Researcher: The target is a cupredoxin domain-containing protein from an Actinomycetes bacterium, possibly just one domain of it. Our antibody Fv sits on a site made of helices, loops and a bit of strand.

The target sequence is: MRLLGYVACCLALGVASSACSASSGKTAGNIVAMTTARRYEPATVTIKKGGTVTFSNDSEEPHSVTAYEGRIPADTRYFSTGDFSTEEQARDNVAETLVQNGDTFEITLTKPGVYEYFCIPHESQGMKGEIVVES

The starting Fv is: VH: EVQLVESGGGLVQPGGSLRLSCEASEILSEYTPMNWVRQAPGKGLEWVSIIATPKAIYYADSVKGRFTISRDNSKNTMYLQMNSLRAEDTAVYYCARDHSYNYIDFWGQGTLVTVSS VL: QSVLTQPPSVSAAPGQKVTISCSGSSSSIRGASISWYQQLPGTAPKLLIYDNNQRPSGIPDRFSGSKSGTSATLGITGLQTGDEADYYCGTVDLSLIKTVFGGGTKLTVL

Predicted complex (target, then binder):
Amino acid sequence: MRLLGYVACCLALGVASSACSASSGKTAGNIVAMTTARRYEPATVTIKKGGTVTFSNDSEEPHSVTAYEGRIPADTRYFSTGDFSTEEQARDNVAETLVQNGDTFEITLTKPGVYEYFCIPHESQGMKGEIVVES
Amino acid sequence: EVQLVESGGGLVQPGGSLRLSCEASEILSEYTPMNWVRQAPGKGLEWVSIIATPKAIYYADSVKGRFTISRDNSKNTMYLQMNSLRAEDTAVYYCARDHSYNYIDFWGQGTLVTVSS
Amino acid sequence: QSVLTQPPSVSAAPGQKVTISCSGSSSSIRGASISWYQQLPGTAPKLLIYDNNQRPSGIPDRFSGSKSGTSATLGITGLQTGDEADYYCGTVDLSLIKTVFGGGTKLTVL
């Protein structure tokens, strides 16, 4: 029973969802995939106050996670991949914002509200998402 | 459709300078990357420089320190200041709009720069 | 530094099919999107294919693109004398924020 459960569970979860674990996102907690289709999946994730979102680049292309500075709650810390303090700084240093295939980025958010973000290289193609933090 | 019109090419001696301009027919977002690409006579395409913001600027090694790309978004115009010109800089210079750091979607017709004594 | 390699020339008769290859190192094309540009004699380049296999509006479906691992291919069927041009593959190396072109392929329609 335990050996069968270990093998079946590990193989099914690890192999079956290797490229798309975050694409089915509704069961994987607060994980957002950055995909070959140049999308965040899911595009909207809802977390409780103090929750953490993990972005995983499941694609061969690099992607960024860059907050829209005017579209996050007031008096919150700006976030970007590459750890820049403003949207302008992130856009001025695009090469340093890029998350490579298989790498991750985590953000923990405490203030309730909507946090809109985008991928710098793929913004004009609609690669945008949001995190909703509940009270 | 976007039209790109280059100007400022001409004949110049080695060691001289020229300033190229590229005017776009439509307003470009301040975050729309713009490129210069050159083509020496009988040769292939060579990327020269990209500007995405006034500070997001990258150059080919062959021109670093001699060429300066800039843009004036209020005039929909990109510039290339070329200093310390060499014979190998002789080429048609194309202004080229970049689609999201991915591919060039529009090209100008080019302006010829000839560096000769 | 990323390098894209193309054959210097290809040729075929009108009505035939040709393919033009574009290859790089396994690390230089991985995660990149390949574009193709047509340069007719005496003219500026024009976008022919983007995102490996997408055609802009106005490009006929006898032009096709594909990518597999470290190589990309432009296919042209039903060759016409007006297809005689130089063809360049290109990509953006996002690690260096630069565009890289192949050396170009001259297509002759005989």
């Amino acid at each position: 029973m335990r050996l069968l459960g270990y093998v079946a569970c590990c193989l099914a979860l690890g192999v079956a969802s290797s490229a798309c674990s975050a694409s089915s996102g509704k069961t994987a907690g607060n994980i957002v995939a950055m995909t070959t289709a140049r999308r965040y999946e899911p595009a909207t994730v809802t977390i409780k106050k103090g929750g953490t979102v993990t972005f995983s680049n499941d694609s061969e292309e690099p992607h960024s996670v860059t907050a829209y500075e005017g579209r996050i709650p007031a008096d919150t810390r700006y976030f970007s991949t590459g750890d820049f303090s403003t949207e302008e700084q992130a856009r001025d240093n695009v090469a340093e914002t890029l998350v490579q295939n298989g790498d991750t980025f985590e953000i923990t958010l405490t203030k309730p509200g909507v946090y809109e973000y985008f991928c710098i290289p793929h913004e004009s193609q609609g690669m945008k998402g949001e995190i909703v933090v509940e009270s | 459709e976007v039209q790109l019109v280059e100007s400022g090419g001409g004949l110049v001696q080695p060691g001289g300078s020229l300033r190229l301009s590229c005017e776009a027919s439509e307003i470009l977002s301040e975050y729309t990357p713009m490129n210069w690409v050159r083509q020496a006579p009988g040769k292939g395409l060579e990327w020269v420089s990209i500007i995405a913001t006034p500070k997001a600027i990258y150059y080919a090694d062959s021109v670093k320190g001699r060429f300066t790309i800039s843009r004036d978004n209020s005039k929909n115009t990109m510039y290339l200041q070329m200093n310390s010109l060499r014979a190998e800089d002789t080429a048609v210079y194309y202004c080229a709009r970049d689609h999201s750091y991915n591919y060039i979607d529009f090209w100008g017709q080019g302006t010829l720069v000839t560096v000769s004594s | 530094q990323s390098v894209l390699t193309q054959p210097p020339s290809v040729s075929a008769a009108p009505g035939q099919k040709v393919t033009i290859s574009c290859s790089g190192s396994s690390s230089s094309i991985r995660g990149a999107s390949i574009s193709w540009y047509q340069q007719l004699p005496g003219t500026a380049p024009k976008l022919l294919i983007y995102d490996n296999n997408q055609r802009p509006s106005g490009i006929p479906d006898r032009f096709s693109g594909s990518k597999s691992g470290t190589s990309a291919t432009l296919g042209i069927t039903g060759l016409q004398t007006g297809d005689e041009a130089d063809y360049y593959c290109g990509t953006v190396d996002l690690s260096l924020i630069k565009t890289v072109f192949g050396g170009g392929t001259k297509l002759t329609v005989l």

Modeller: The structures and binding changes here are all computed, and none is measured. Numbering runs sequentially along each chain. Binder residues carry HC or LC, for heavy or light chain, and unmarked residues are the target's. Each mutant is built on, and compared with, the best so far, our working design.

Researcher: What does HC Y31W + HC K55Y + HC S100L do? HC Y31 rests against R91, HC K55 lies against D92, and HC S100 hydrogen-bonds to S124.

Modeller: Predicted affinity decreases sharply, and no reliable pose emerges. The mutant removes a positive charge beside an acid and a hydrogen-bonding hydroxyl while adding bulk at all three positions. Any of those could be responsible.

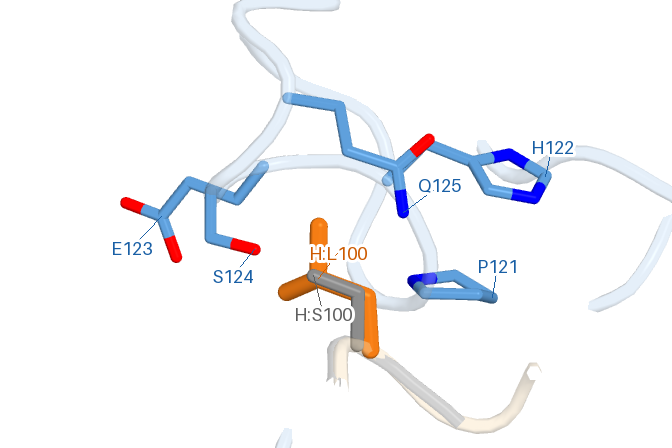
HC S100L, overlaid on the earlier pose, is shown with target P121 to Q125, with the old side chain gray, the new one orange and the target blue. Throughout, dashed lines are the polar contacts of just the one model drawn; the text follows the consensus of the predictions, so the two can differ.

Researcher: And HC T53N + HC N102E? HC T53 hydrogen-bonds to D92, while HC N102 only grazes R38 and Q125.

Modeller: That mutant is predicted to bind far worse, and its placement is uncertain. Glutamate near R38 looks attractive on paper, but the acidic E61 is also nearby, and asparagine may not reproduce threonine's bond. The two effects can't be separated.

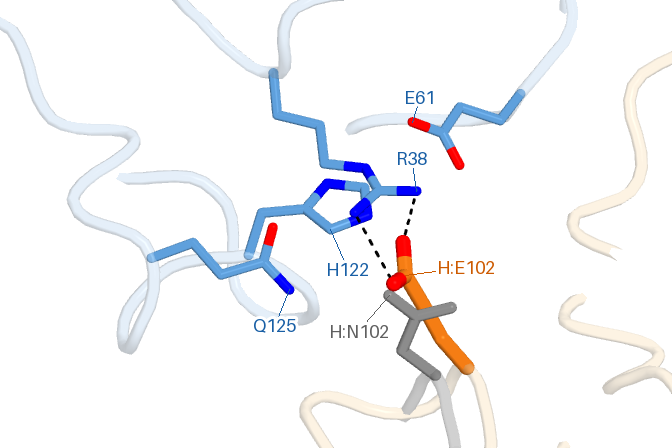
HC N102E is shown with target R38, E61, H122 and Q125.

Researcher: What about HC S100N + HC Y101V + HC N102R, all in CDR-H3? Besides the contacts already mentioned, HC Y101 lies against V94 and P121.

Modeller: It underperforms badly in silico, again without a trustworthy pose. Valine offers much less surface than the tyrosine ring, and arginine could be repelled by R38, though both explanations are guesses. We still have the starting design.

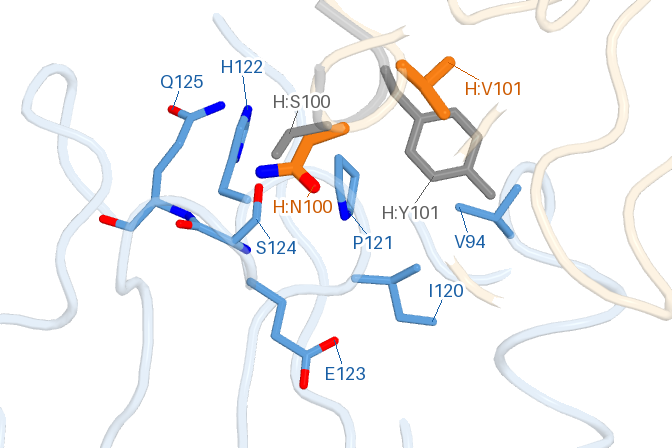
HC S100N + HC Y101V, overlaid on the earlier pose, is shown with target V94 and I120 to Q125.

Researcher: How about HC K55R + HC D98T? The lysine touches D92, and the aspartate has no lasting target contact.

Modeller: Predicted affinity increases, and this becomes the working design. HC R55 lies against both E88 and D92 and forms salt bridges with each, plausibly because its broad guanidinium group can span two helical acids. Elsewhere, HC N102 gains a hydrogen bond to Q125 and LC L94 meets L98. HC T98 stays off the target, but an indirect contribution is possible.

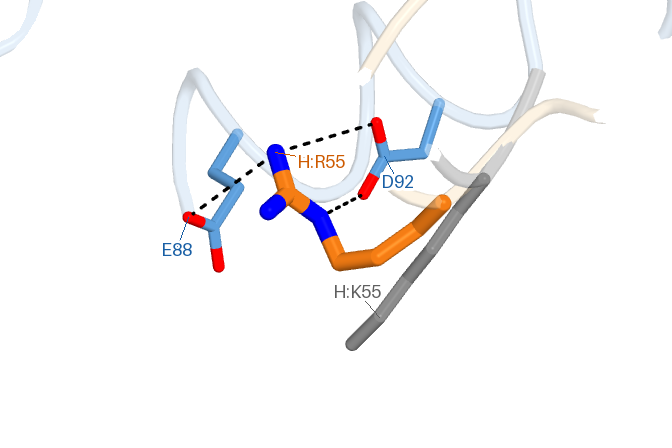
HC K55R is shown with target E88 and D92.

Researcher: What if HC N102V replaces the asparagine that now bonds to Q125?

Modeller: It is predicted to bind more tightly, so we keep it. Valine gives up that bond and nestles against R38. Its neighbors also engage: HC H99 touches S124, HC S100 bonds to the S124 backbone, and HC Y101 makes a backbone-to-backbone hydrogen bond with P121. A compact, branched side chain may seat the whole loop better.

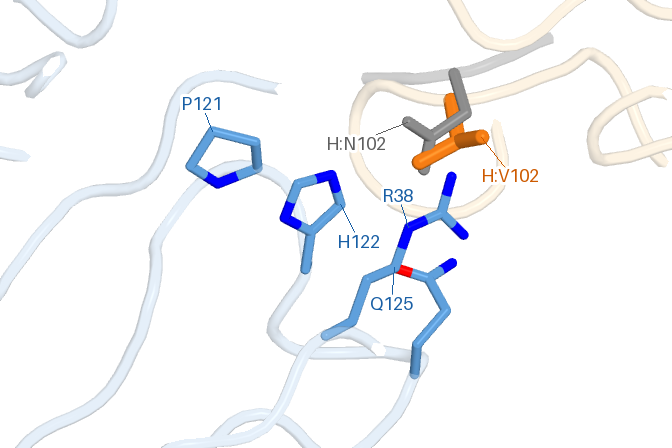
HC N102V is shown with target R38, P121, H122 and Q125.

Researcher: In CDR-L1, LC S33 just brushes R38 and E61. How does LC S33L fare?

Modeller: The edit is predicted to be strongly deleterious. Leucine presses against E61, but the HC H99 bond to Q125, the HC Y101 backbone bond and the packing of LC R30 on E60 all disappear. A bulky, greasy group beside a carboxylate probably displaces the surrounding interface.

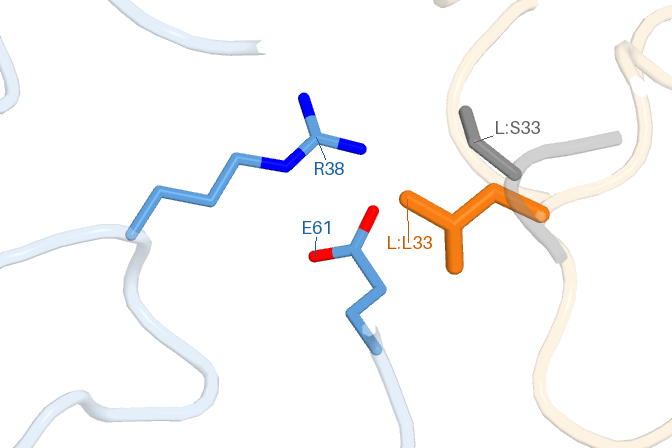
LC S33L is shown with target R38 and E61.

Researcher: Consider HC R55K + HC A56S + LC R30E. HC R55 bridges E88 and D92, HC A56 touches D92, and LC R30 forms a salt bridge with E60.

Modeller: Predicted affinity decreases steeply. HC K55 and HC S56 both touch D92, but the two salt bridges there are gone, and LC E30 puts a negative charge next to E60. Weaker charge pairing on both chains is the likely cause, in unknown shares.

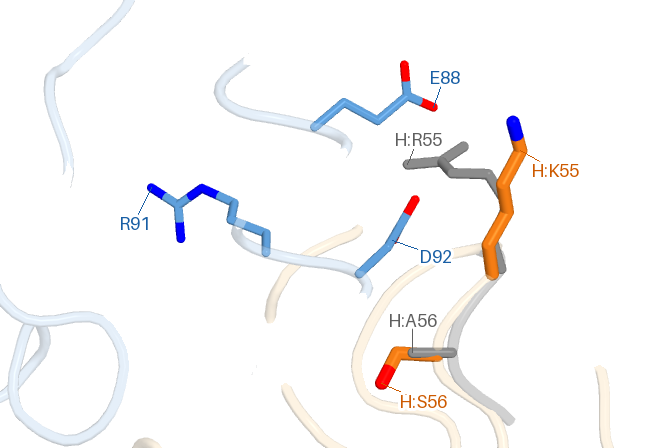
HC R55K + HC A56S is shown with target E88, R91 and D92.

Researcher: And LC G31N? The glycine sits at the fringe of E60, E61 and P62.

Modeller: That is predicted to be neutral, and the working design keeps its glycine. Asparagine skims the same three residues, so there seems to be room for it but little for it to grip.

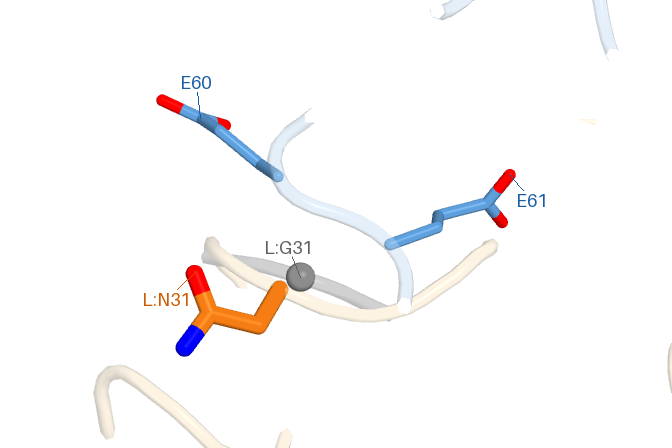
LC G31N is shown with target E60 and E61.

Researcher: What happens with HC A52V, where the alanine makes no regular contact with the target?

Modeller: The mutant is predicted to bind more weakly and is set aside. Valine doesn't reach the target either, yet CDR-H3 contacts shift. HC H99 loses its hold on S124 and Q125, and HC S100 swaps its bond to the S124 backbone for one to the P121 backbone. The effect is presumably indirect and may depend on the surrounding residues.

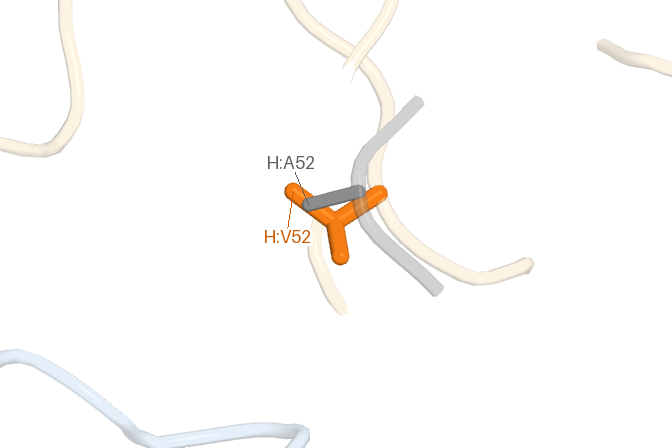
HC A52V is shown with no target residue close enough to draw.

Researcher: Take HC Y31E + LC R30H. These are the tyrosine against R91 and the arginine paired with E60.

Modeller: This one is predicted to bind much worse. HC E31 hardly reaches R91, despite the opposite charges. LC H30 touches and hydrogen-bonds to E60 but forms no salt bridge. Both replacements seem to offer less than the originals, though neither is tested alone.

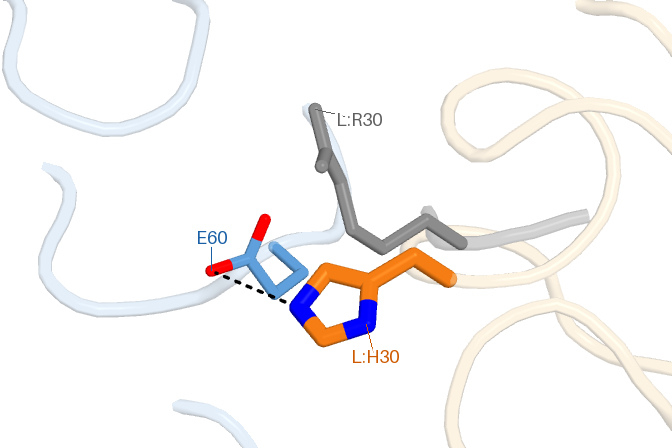
LC R30H is shown with target E60.

Researcher: What about HC A52V + HC I57T + HC H99Y? The first two positions lie off the target, while HC H99 contacts S124 and Q125 and hydrogen-bonds to the latter.

Modeller: It outperforms the working design in silico, and all three edits carry forward. HC Y99 lies against S124 and Q125 without histidine's hydrogen bond. HC S100 trades its S124 bonds for bonds to Q125 and the P121 backbone, and HC Y101 loses its backbone bond. Since HC A52V was unfavorable alone, one or both partners probably compensate for it or change its effect. The larger ring is a candidate, but so is HC T57, despite making no steady contact.

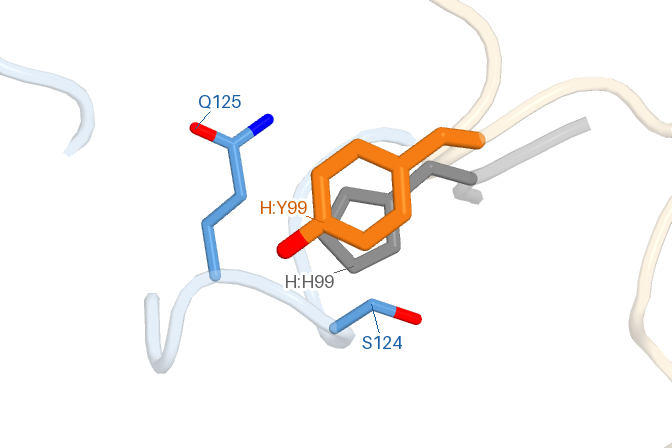
HC H99Y is shown with target S124 and Q125.

Researcher: How does HC Y31P + HC T53A do? Both old residues now touch R91, and the threonine also bonds to D92.

Modeller: It is predicted to bind far more weakly. Proline scarcely meets R91, and alanine, lacking a hydroxyl, only grazes D92. HC R55 also loses its packing against E88 and D92, as does HC Y101 against V94. That suggests the grip on this helical stretch loosens as a whole.

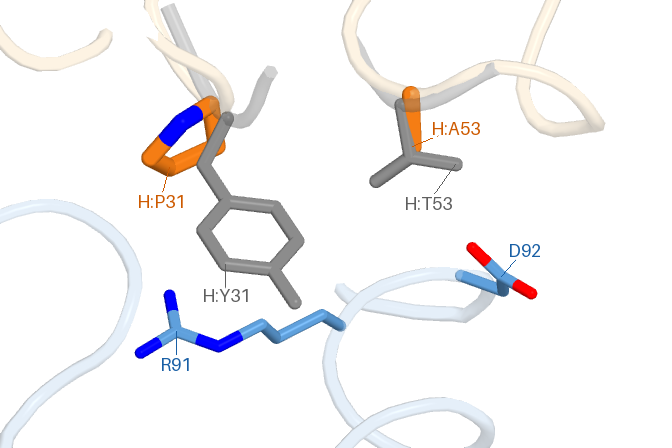
HC T53A + HC Y31P is shown with target R91 and D92.

Researcher: And HC Y31D + HC R55L + LC S95E? That changes the tyrosine on R91, the arginine between E88 and D92, and a serine lightly touching A95.

Modeller: Predicted affinity decreases greatly, with no dependable pose to inspect. Leucine cannot make salt bridges, and two new acids face an already acidic site. That is a reasonable explanation, but it singles out no edit.

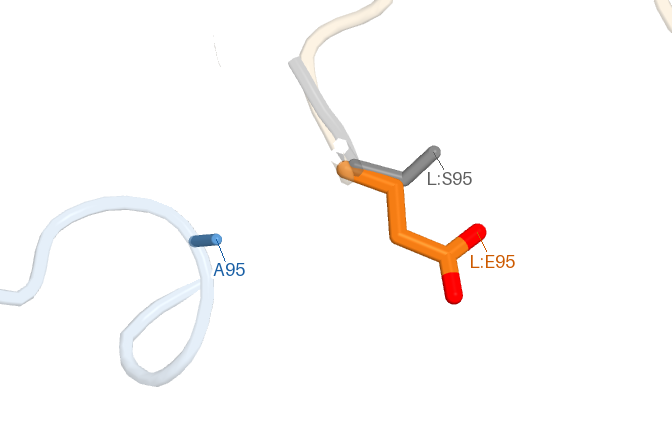
LC S95E, overlaid on the earlier pose, is shown with target A95.

Researcher: What of LC V92F + LC I97V, in CDR-L3? The valine has no stable target contact, and the isoleucine lies against V94 and A95.

Modeller: The pair is predicted to be beneficial and joins the working design. LC V97 keeps only the V94 contact, and LC F92 stays off the target. The contacts don't explain the gain, though better packing within the antibody is conceivable.

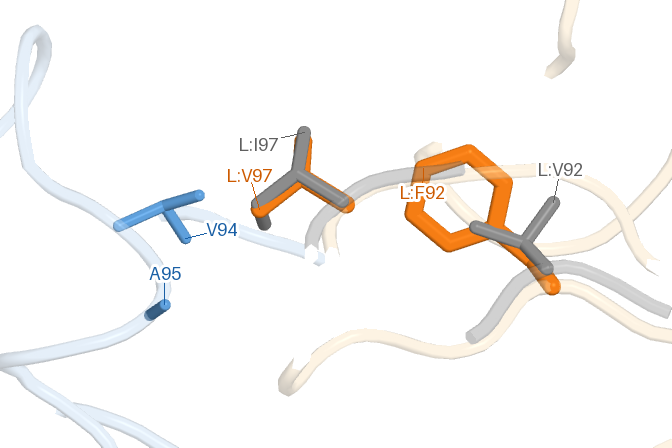
LC I97V + LC V92F is shown with target V94 and A95.

Researcher: Which design is best overall?

Modeller: That one, which is predicted to bind far better than the start, with a confidently modelled interface. It carries HC A52V + HC K55R + HC I57T + HC D98T + HC H99Y + HC N102V + LC V92F + LC I97V.

Its sequence is: VH: EVQLVESGGGLVQPGGSLRLSCEASEILSEYTPMNWVRQAPGKGLEWVSIIVTPRATYYADSVKGRFTISRDNSKNTMYLQMNSLRAEDTAVYYCARTYSYVYIDFWGQGTLVTVSS VL: QSVLTQPPSVSAAPGQKVTISCSGSSSSIRGASISWYQQLPGTAPKLLIYDNNQRPSGIPDRFSGSKSGTSATLGITGLQTGDEADYYCGTFDLSLVKTVFGGGTKLTVL

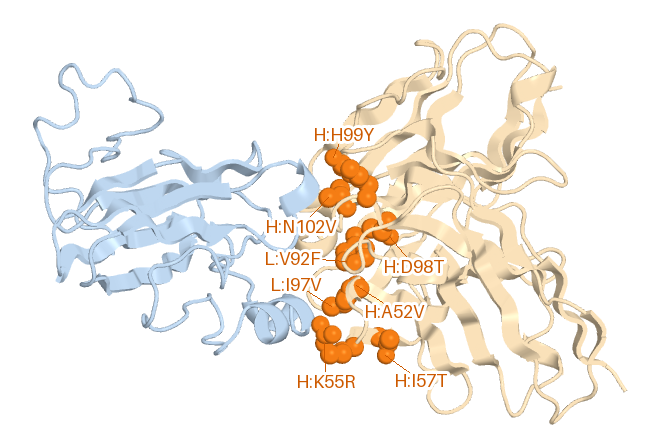
The final complex is shown with the target pale blue, the binder pale orange and the changed side chains as orange spheres.

Researcher: So what does this target want from a binder?

Modeller: The predictions favor charge pairing: HC R55 with E88 and D92, LC R30 with E60, and LC D51 with R38. They favor tyrosines at HC 31 against R91, HC 99 against Q125, and HC 101 against V94, I120 and P121. Small hydroxyl residues supply hydrogen bonds, HC T53 to D92 and HC S100 to S124, Q125 and the P121 backbone. Aliphatic side chains complete the fit, with HC A56 on D92, HC V102 on R38, LC L94 on P62, L98 and P121, and LC V97 on V94.

They argue against a bulky hydrophobe at LC 33, and against HC A52V on its own. With less certainty, since these edits came in groups, they also disfavor an acid facing E60, charge at HC 102, and replacing HC Y31, HC T53 or either paired arginine.